# Reading a nanobody interface on a histidine phosphatase, one round at a time

The target is a histidine phosphatase family protein from Bacillales, a family that removes phosphate groups using a catalytic histidine. The binder is a nanobody, a single antibody domain that mostly grips through three loops, CDR1 to CDR3. All the structures and binding effects below come from a structure prediction model; none was measured in a laboratory.

Target: MSENDLIVVSPTRRTLQTAFIWSNDIQCEKIISPMVSPRLFPQKTEGHTLPCDEIMGIEKIGNEFSTFILDQHSPTDLWTKGINTMPDQEFRILVERLLSCCKQRSKDKVYIVSHDGTITSYRQLISNLSFSREDFLIEGGWVNVQY

Starting nanobody: EVQLVESGGGLVQPGGSLRLSCAASGRTSSITTMAWFRQAPGQEREFVAGILIRLEAPLYADSVRGRFTNSRDNSKNTLYLQMNSLRAEDTAVYYCAADIDSFFVPPNGPEYLSYWGQGTLVTVSS

Predicted structure:
């Protein structure tokens, strides 16, 4: 990880703390975005996140992670309702916008610090392959994709 | 282009209150971030409070949290800073700042804000 890299991190306490620790010695841009917040996989129209995966309030995030950048580009209601049950067509449109914005920032690598369902949703969308829960990464796992 | 005009500064005793106003004009619908900074003599300009417009999210420096309240009147394009429980160390020139079309810029770095007012002096003294 270098200062030319970008971190996009879910607005949950655990993922924010992970991103903070990972980047402790590196001055790279860190964007907090609800577009990588928890998402059910396989997708459902109803469902609830675990309490440990709740999106932190924006004011608390800004105060505790003041060197991180809050995403103002994504729809603002996502900071409360998230992407957990967002319909797939809407999700695809917003993910493509986010990834396009990341490309335009001319960074070497983009690291998404997120949740297993969300990561799998991104992998499925980027690869155009069908995934299942058996494709979830091992705890602390990572995958490199091209987009 | 955006113009910012601060008002409401003055002399106040410790423990007192003041309300600062920042009136914005020009391309106000394009403003994404507004903030208050302050500069005491011999000091660097420091972040006081900000607001991320689309998120309606106020942010505060630790030194003013709980004493200052940042709020905005959309109909008047005016940012307010309500300052309560004022202390001698709050004495400074207070600047309003803003940026436009910037969706990934933190409000607490002065280098990230393109438009600045001329400042209003707040003096907290007995």
């Amino acid at each position: 990880m270098s200062e030319n890299d970008l971190i996009v991190v879910s607005p949950t306490r655990r993922t924010l703390q992970t991103a903070f620790i990972w980047s402790n010695d590196i001055q790279c841009e860190k964007i907090i975005s609800p577009m990588v917040s928890p998402r059910l996989f396989p997708q459902k129209t109803e469902g609830h996140t675990l309490p440990c995966d709740e999106i932190m309030g924006i004011e608390k995030i800004g105060n505790e992670f003041s060197t991180f950048i809050l995403d103002q580009h994504s729809p603002t209601d996502l900071w409360t309702k998230g992407i957990n049950t967002m319909p797939d067509q809407e999700f695809r449109i917003l993910v493509e916008r986010l990834l396009s914005c990341c490309k335009q920032r001319s960074k070497d690598k983009v690291y998404i610090v997120s949740h297993d369902g969300t990561i799998t949703s991104y992998r499925q969308l980027i690869s155009n392959l069908s995934f299942s829960r058996e494709d979830f990464l091992i705890e602390g796992g990572w995958v490199n994709v091209q987009y | 282009e955006v113009q910012l005009v601060e008002s409401g500064g003055g002399l106040v005793q410790p423990g007192g209150s003041l309300r600062l106003s920042c009136a914005a004009s020009g391309r106000t619908s394009s403003i994404t971030t507004m903030a208050w900074f302050r500069q005491a003599p011999g000091q660097e300009r420091e972040f006081v409070a900000g607001i991320l417009i689309r998120l309606e999210a106020p942010l505060y420096a630790d030194s003013v949290r709980g004493r200052f309240t940042n709020s905005r009147d959309n109909s008047k394009n005016t940012l307010y800073l309500q300052m309560n429980s004022l202390r001698a160390e709050d004495t400074a020139v207070y600047y309003c700042a803003a940026d436009i079309d910037s969706f990934f810029v933190p409000p607490n770095g002065p280098e990230y804000l393109s438009y600045w007012g001329q400042g209003t002096l707040v003096t907290v003294s007995s």

Residues are numbered sequentially along each chain, not by an antibody scheme.

The site on the target mixes several surfaces. Strand residues I31, I69 and L70 are greasy, with the acidic D71 beside them. The loop residues S66, T67, F68, Q72 and H73 offer polar groups and exposed backbone. Helices add I58, E59, G62, N63, T76, W79, L98, C101 and R105. The model finds no trustworthy placement for the starting nanobody here, so its contacts can't be read at first.

## 1. L55H + L59F

What happens when two CDR2 leucines become aromatic? L55H brings in a polar ring and L59F a greasy one. With no reliable placement, neither leucine has a known partner.

This pair is predicted to bind worse than the start, which remains the working design. The model still settles on no placement, so there are no contacts to explain the drop.

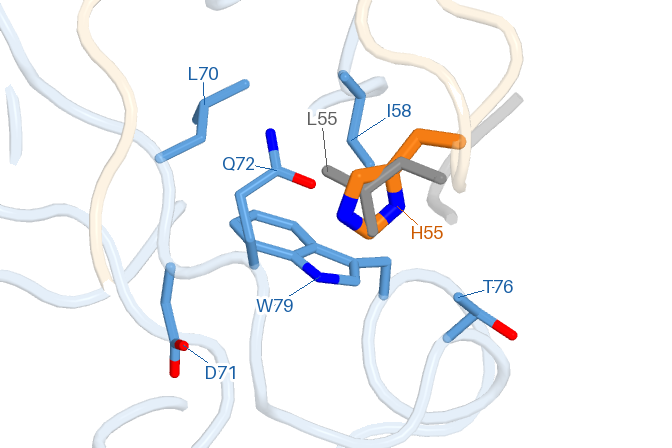
L55H with the old side chain in gray, the new one in orange and target residues I58, L70, D71, Q72, T76 and W79 in blue. Here and below, any dashes link polar atoms that lie close in one sampled model; the text counts only contacts that most of the models share.

## 2. A57W + F104I

Can CDR2 use more bulk while CDR3 gives up a ring? A57W swaps a tiny side chain for a very large one, and F104I replaces an aromatic with a branched aliphatic. The old residues' contacts are still unknown.

The predicted effect is negative, and the start stays in place. No dependable placement appears, but losing the aromatic ring at 104 may be part of the reason.

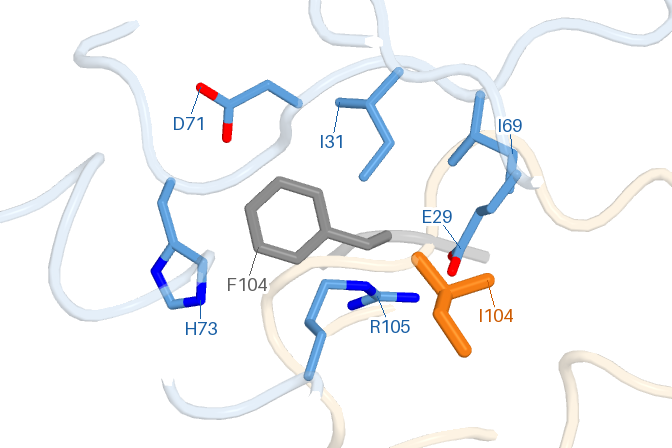
F104I beside target residues E29, I31, I69, D71, H73 and R105.

## 3. F104Y + N108R

What if CDR3 gains polar reach but keeps its ring? F104Y adds a hydroxyl, and N108R trades a short polar side chain for a long, positively charged one. Neither old residue has a readable contact.

This round is expected to enhance affinity, and it becomes the working design. The model now commits to a placement. Y104 lies against the target's I31, I69, D71 and H73 and hydrogen-bonds to D71. R108 hydrogen-bonds to N63 and the backbone of G62, and rests on S66. Arginine's long polar arm plausibly suits that spot, though the round can't separate the two substitutions.

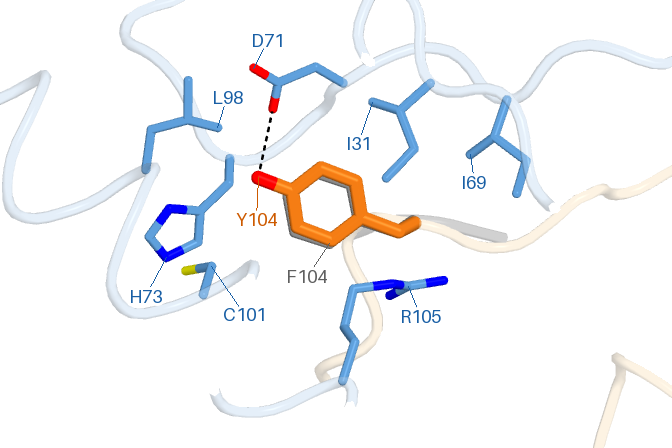
F104Y beside target residues I31, I69, D71, H73, L98, C101 and R105.

## 4. T32H + I53H

Would two histidines get more out of the target's Q72? T32 in CDR1 and I53 in CDR2 each make only slight contact with it, and T32H and I53H both introduce a larger, polar ring.

The pair is predicted to bind far worse, so the working design is unchanged. The placement is lost. Contacts this slight don't explain so large a fall.

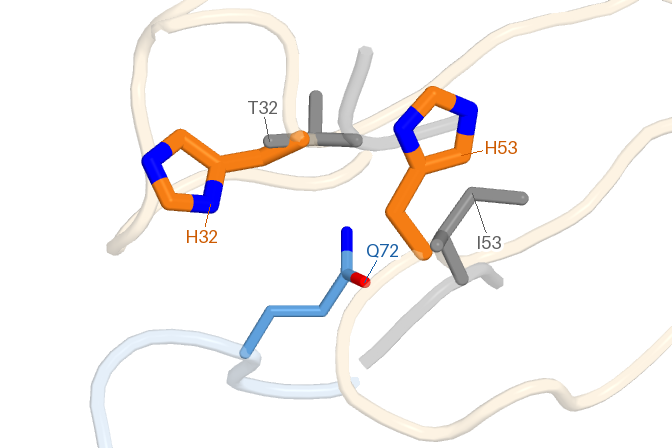
T32H and I53H beside target residue Q72.

## 5. L55Y + R108S

How much freedom is there at two well-placed residues? L55 sits against the target's I58, Q72, T76 and W79, while R108 holds N63 and the backbone of G62. L55Y adds a polar-tipped ring; R108S cuts a long side chain short.

The modelled interaction gets much weaker, and the working design stands. With no reliable placement left, blame can't be divided, but serine is probably too short to replace arginine's reach.

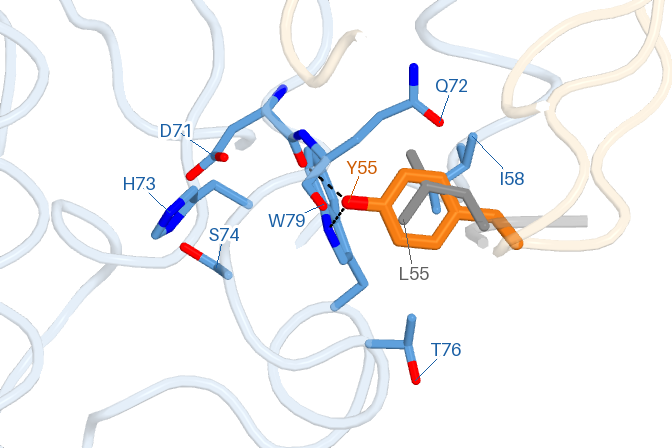
L55Y beside target residues I58, D71, Q72, H73, S74, T76 and W79.

## 6. T32Q + R108L

Does position 108 need polarity, or just length? R108L keeps some bulk but drops the charge and the hydrogen bonds to G62 and N63. T32Q lengthens a CDR1 side chain that only grazes Q72.

The complex is predicted to be strongly destabilized, and the substitutions are not kept. No clear placement survives. Leucine's side chain can't hydrogen-bond, a likely handicap here, although T32Q may contribute too.

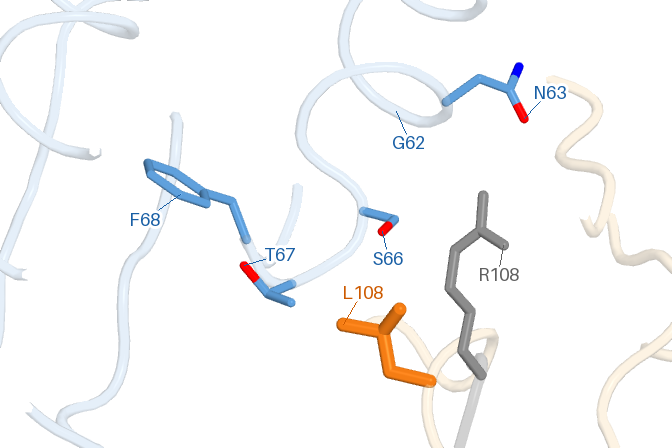
R108L laid onto the earlier design's pose, beside target residues G62, N63, S66, T67 and F68.

## 7. S102L + P106Y

Is there room for larger side chains in CDR3? S102 has a marginal contact with Q72, and P106 rests on I69. S102L and P106Y both add bulk.

Affinity is expected to fall sharply, so the working design carries on as before. The model finds no firm placement. Crowding is possible, but the contacts being replaced are too modest to settle it.

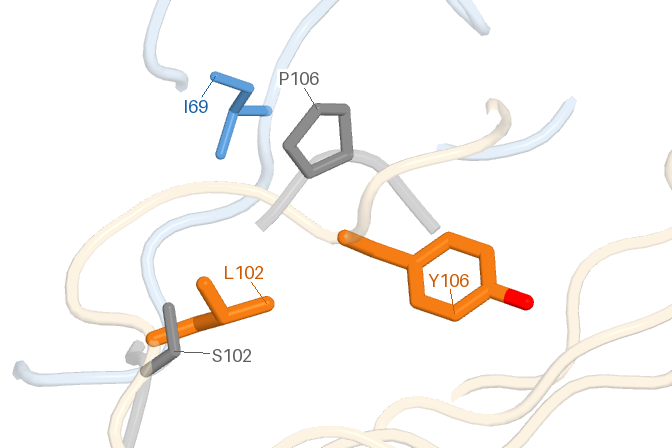
S102L and P106Y laid onto the earlier design's pose, beside target residue I69.

## 8. R54A + Y104E

What do R54 and Y104 tolerate? In CDR2, R54 hydrogen-bonds to the backbone of Q72 and H73 and lies on T76. Y104 bonds to D71 and touches I31, I69 and H73. R54A removes nearly the whole side chain, while Y104E swaps a ring for a negative charge.

The predicted effect is strongly negative, and both originals remain. The placement dissolves. One likely factor is that glutamate would sit near D71, which is also negative.

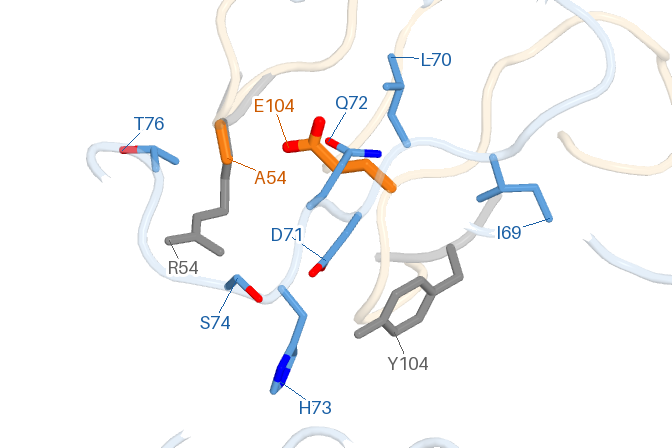
Y104E and R54A laid onto the earlier design's pose, beside target residues I69, L70, D71, Q72, H73, S74 and T76.

## 9. L52I + F103L

Can greasy residues stand in for one another? L52 in CDR2 sits on L70 and Q72. F103 in CDR3 pairs backbone to backbone with Q72 and covers Q72 and H73. L52I only moves a branch; F103L removes a ring.

Even so, the pair is predicted to bind far worse and is dropped. No dependable placement remains, and the earlier contacts don't show why such mild changes cost so much.

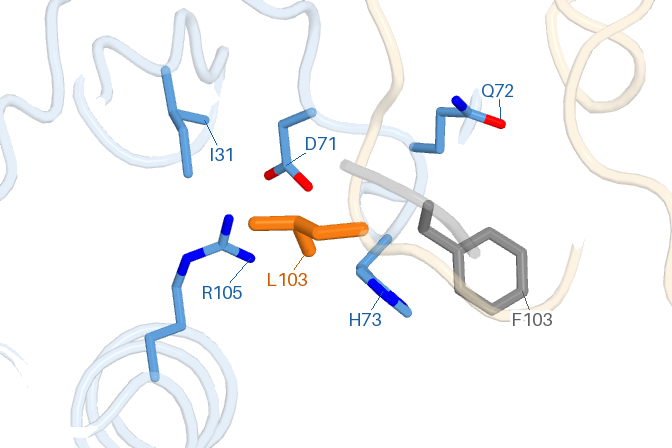
F103L beside target residues I31, D71, Q72, H73 and R105.

## 10. V105I + P106N

Could a small greasy extension and a new polar group help CDR3? V105 brushes I69, and P106 rests on it. V105I adds one carbon, while P106N replaces a rigid ring with a side chain that can hydrogen-bond.

This combination is expected to enhance affinity and becomes the working design. I105 still makes only light contact, now with I69 and Q72. N106 hydrogen-bonds to the backbone of S66, something proline's side chain can't do, and that may explain the gain.

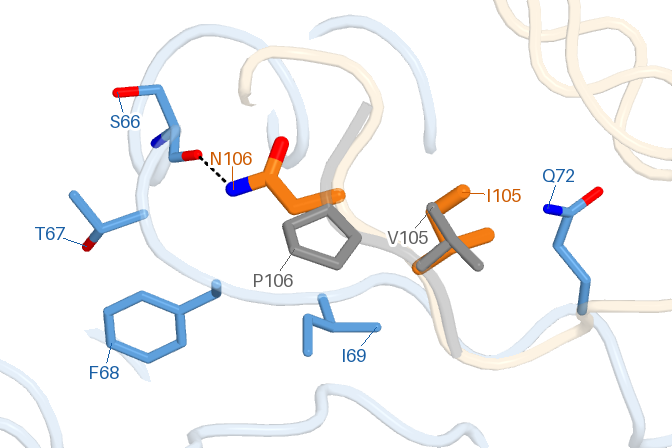
P106N and V105I beside target residues S66, T67, F68, I69 and Q72.

## 11. F103P + Y104F

What if position 103 becomes rigid and 104 loses its hydroxyl? F103 pairs with Q72's backbone and covers Q72 and H73. Y104 bonds to D71 and touches I31 and H73. F103P brings in proline, and Y104F gives up the bond to D71.

The complex is predicted to be stabilized, and the pair is carried forward. P103 pairs with the backbones of Q72 and H73. F104 lies against I31, D71, L98, C101 and R105, where a ring without a hydroxyl may suit the greasier neighbors. Elsewhere, T32 and S102 gain hydrogen bonds to Q72, and I105 pairs with L70's backbone. The credit is shared.

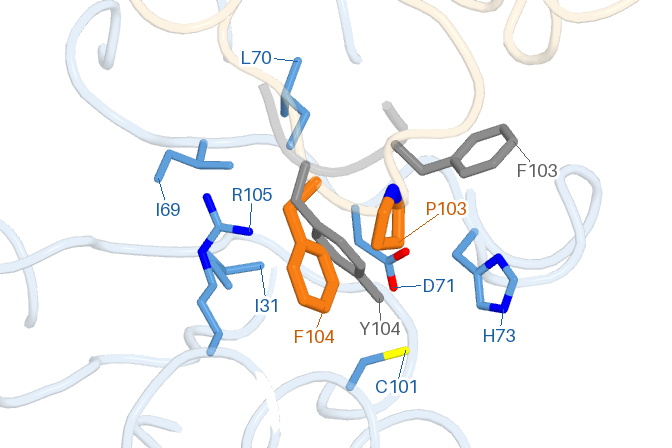
Y104F and F103P beside target residues I31, I69, L70, D71, H73, C101 and R105.

## 12. S102R + I105L

Can CDR3 take a charge at 102 and a reshaped side chain at 105? S102's backbone bonds to Q72, while I105 pairs with L70's backbone and rests on Q72. S102R is much larger; I105L keeps the size but moves the branch.

The modelled interaction gets weaker, so the working design is untouched. Both residues lose their hydrogen bonds, and R54 no longer rests on T76. New contacts from L52 and the backbones of T32 and I53 to Q72 evidently don't compensate. The lost pairing at L70 may matter.

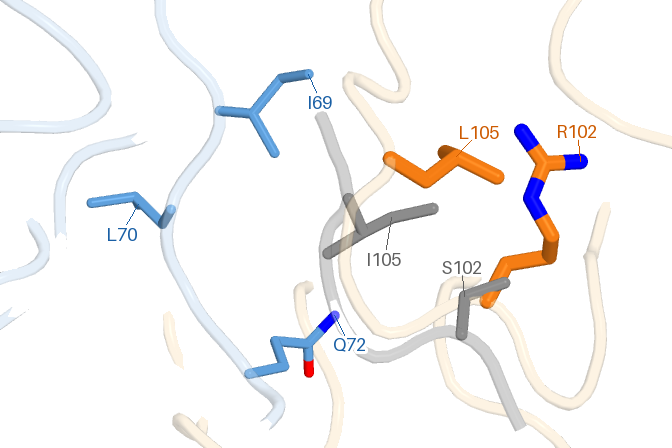
I105L and S102R beside target residues I69, L70 and Q72.

## 13. T32S + R54E

Will a smaller hydroxyl and a reversed charge do? T32 hydrogen-bonds to Q72; R54 bonds to the backbone of Q72 and H73 and lies on T76. T32S loses a methyl, and R54E turns positive into negative.

Predicted binding is far worse, and neither is adopted. S32 and E54 keep only faint contacts, and L55 comes away from Q72. Glutamate, shorter and oppositely charged, is probably a poor stand-in for arginine.

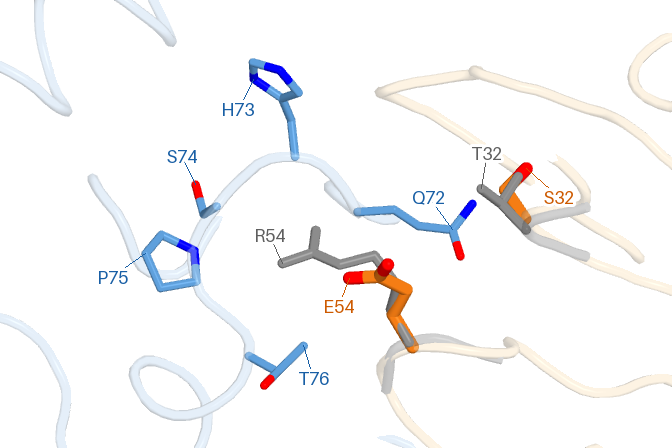
R54E and T32S beside target residues Q72, H73, S74, P75 and T76.

## 14. R108L + Y112N

Does R108L fare differently in this newer background? R108 still holds N63 and G62's backbone, and Y112, late in CDR3, rests on I69. Y112N replaces that ring with a small polar group.

The predicted effect is again strongly negative, and the working design holds. The placement is lost. As before, leucine's inability to hydrogen-bond fits the result, but the loss of Y112 can't be separated from it.

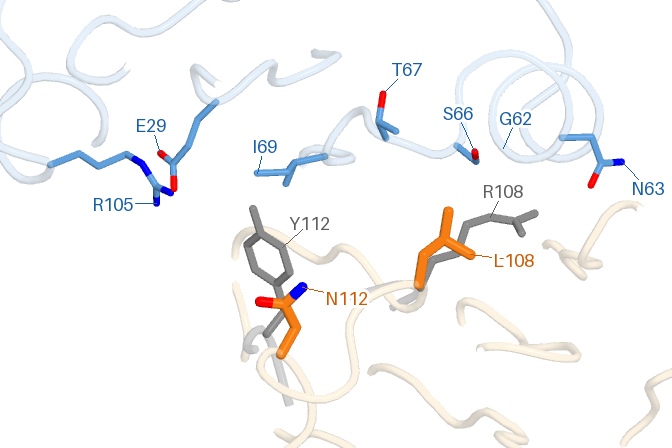
R108L and Y112N beside target residues E29, G62, N63, S66, T67, I69 and R105.

## 15. P58I + I100T

Can CDR2 do better without a proline? P58 only brushes E59, and I100 in CDR3 has no steady partner. P58I adds a flexible greasy side chain; I100T is more polar.

The pair is predicted to bind better and becomes the working design. I58's backbone now hydrogen-bonds to E59, plausibly because proline's ring limits what its backbone can bond to. L55 also reaches L70, while T33 loses a bond to Q72. T100 still has no steady contact, so its part is unclear.

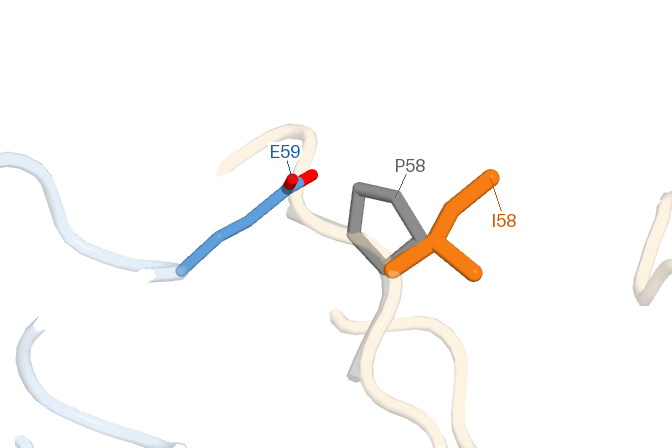
P58I beside target residue E59.

## 16. S102N + N106S

Are these small polar residues interchangeable? S102's backbone bonds to Q72. N106 hydrogen-bonds to the backbone of S66 and F68 and rests on I69. S102N lengthens one side chain; N106S shortens the other.

Affinity is expected to drop steeply, and the working design stays. N102 keeps its backbone bond, but S106 only skims S66, F68 and I69. Serine's shorter reach is a reasonable suspect.

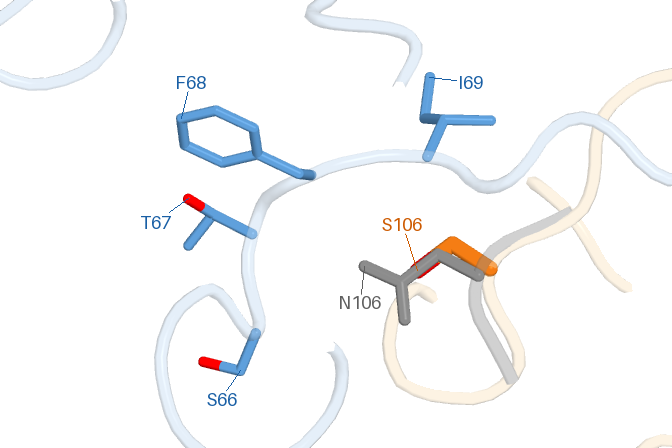
N106S beside target residues S66, T67, F68 and I69.

## 17. P103T + F104V

Can this stretch of CDR3 do without its rings? P103 pairs with the backbones of Q72 and H73, while F104 lies against I31, D71, L98, C101 and R105. P103T brings in a flexible polar residue and F104V a small aliphatic one.

The complex is predicted to be heavily destabilized, so both originals remain. No reliable placement is left. Valine is probably too small to fill phenylalanine's place, though P103T could also be at fault.

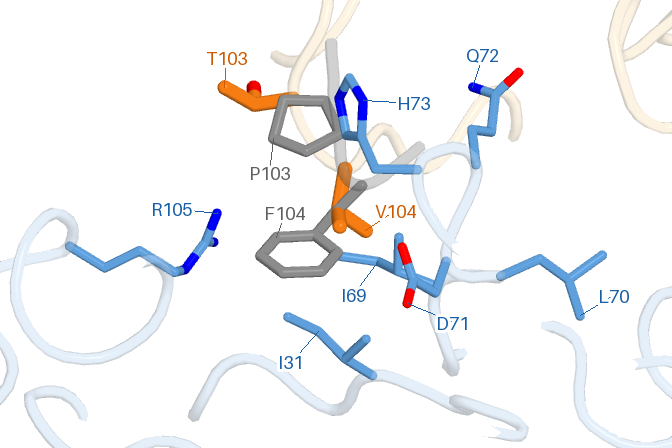
F104V and P103T beside target residues I31, I69, L70, D71, Q72, H73 and R105.

## The overall best

The best design is the one from round 15, predicted to bind far better than the start, with a confidently modelled interface.

Final nanobody: EVQLVESGGGLVQPGGSLRLSCAASGRTSSITTMAWFRQAPGQEREFVAGILIRLEAILYADSVRGRFTNSRDNSKNTLYLQMNSLRAEDTAVYYCAADTDSPFINPRGPEYLSYWGQGTLVTVSS

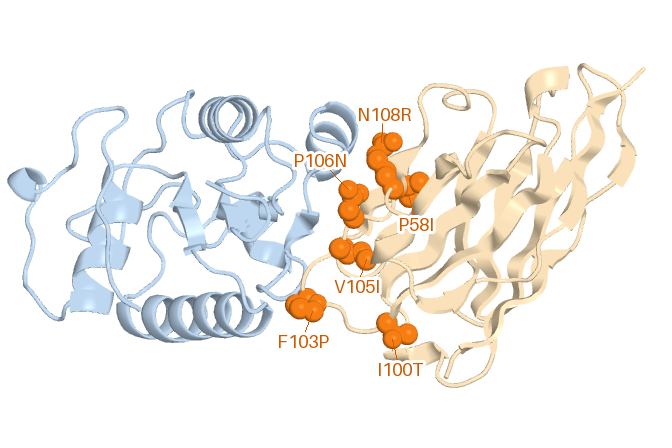
The whole final complex, with the target in pale blue, the binder in pale orange and the side chains that differ from the start as orange spheres.

## What this target wants from a binder

The predictions favor a CDR3 that does most of the work. Position 104 wants an aromatic, greasy ring against I31, L98 and C101: isoleucine, valine and glutamate all coincide with losses, while tyrosine served until phenylalanine replaced it alongside F103P. Position 108 favors arginine, for N63 and G62's backbone; serine and leucine both fare badly. Position 106 favors asparagine, which reaches the backbone of S66 and F68. P103 and I105 supply backbone pairing along L70, Q72 and H73.

In CDR2, R54 holds Q72's backbone, and L55 fills the space near I58, L70 and W79. Isoleucine at 58 looks better than proline. In CDR1, T32 bonds to Q72, and no replacement tried there did well.

It seems wise to avoid negative charge at 54 and 104, and changes to S102, where leucine, arginine and asparagine all came with losses. Since every round changed two residues at once, these are leanings, not isolated effects.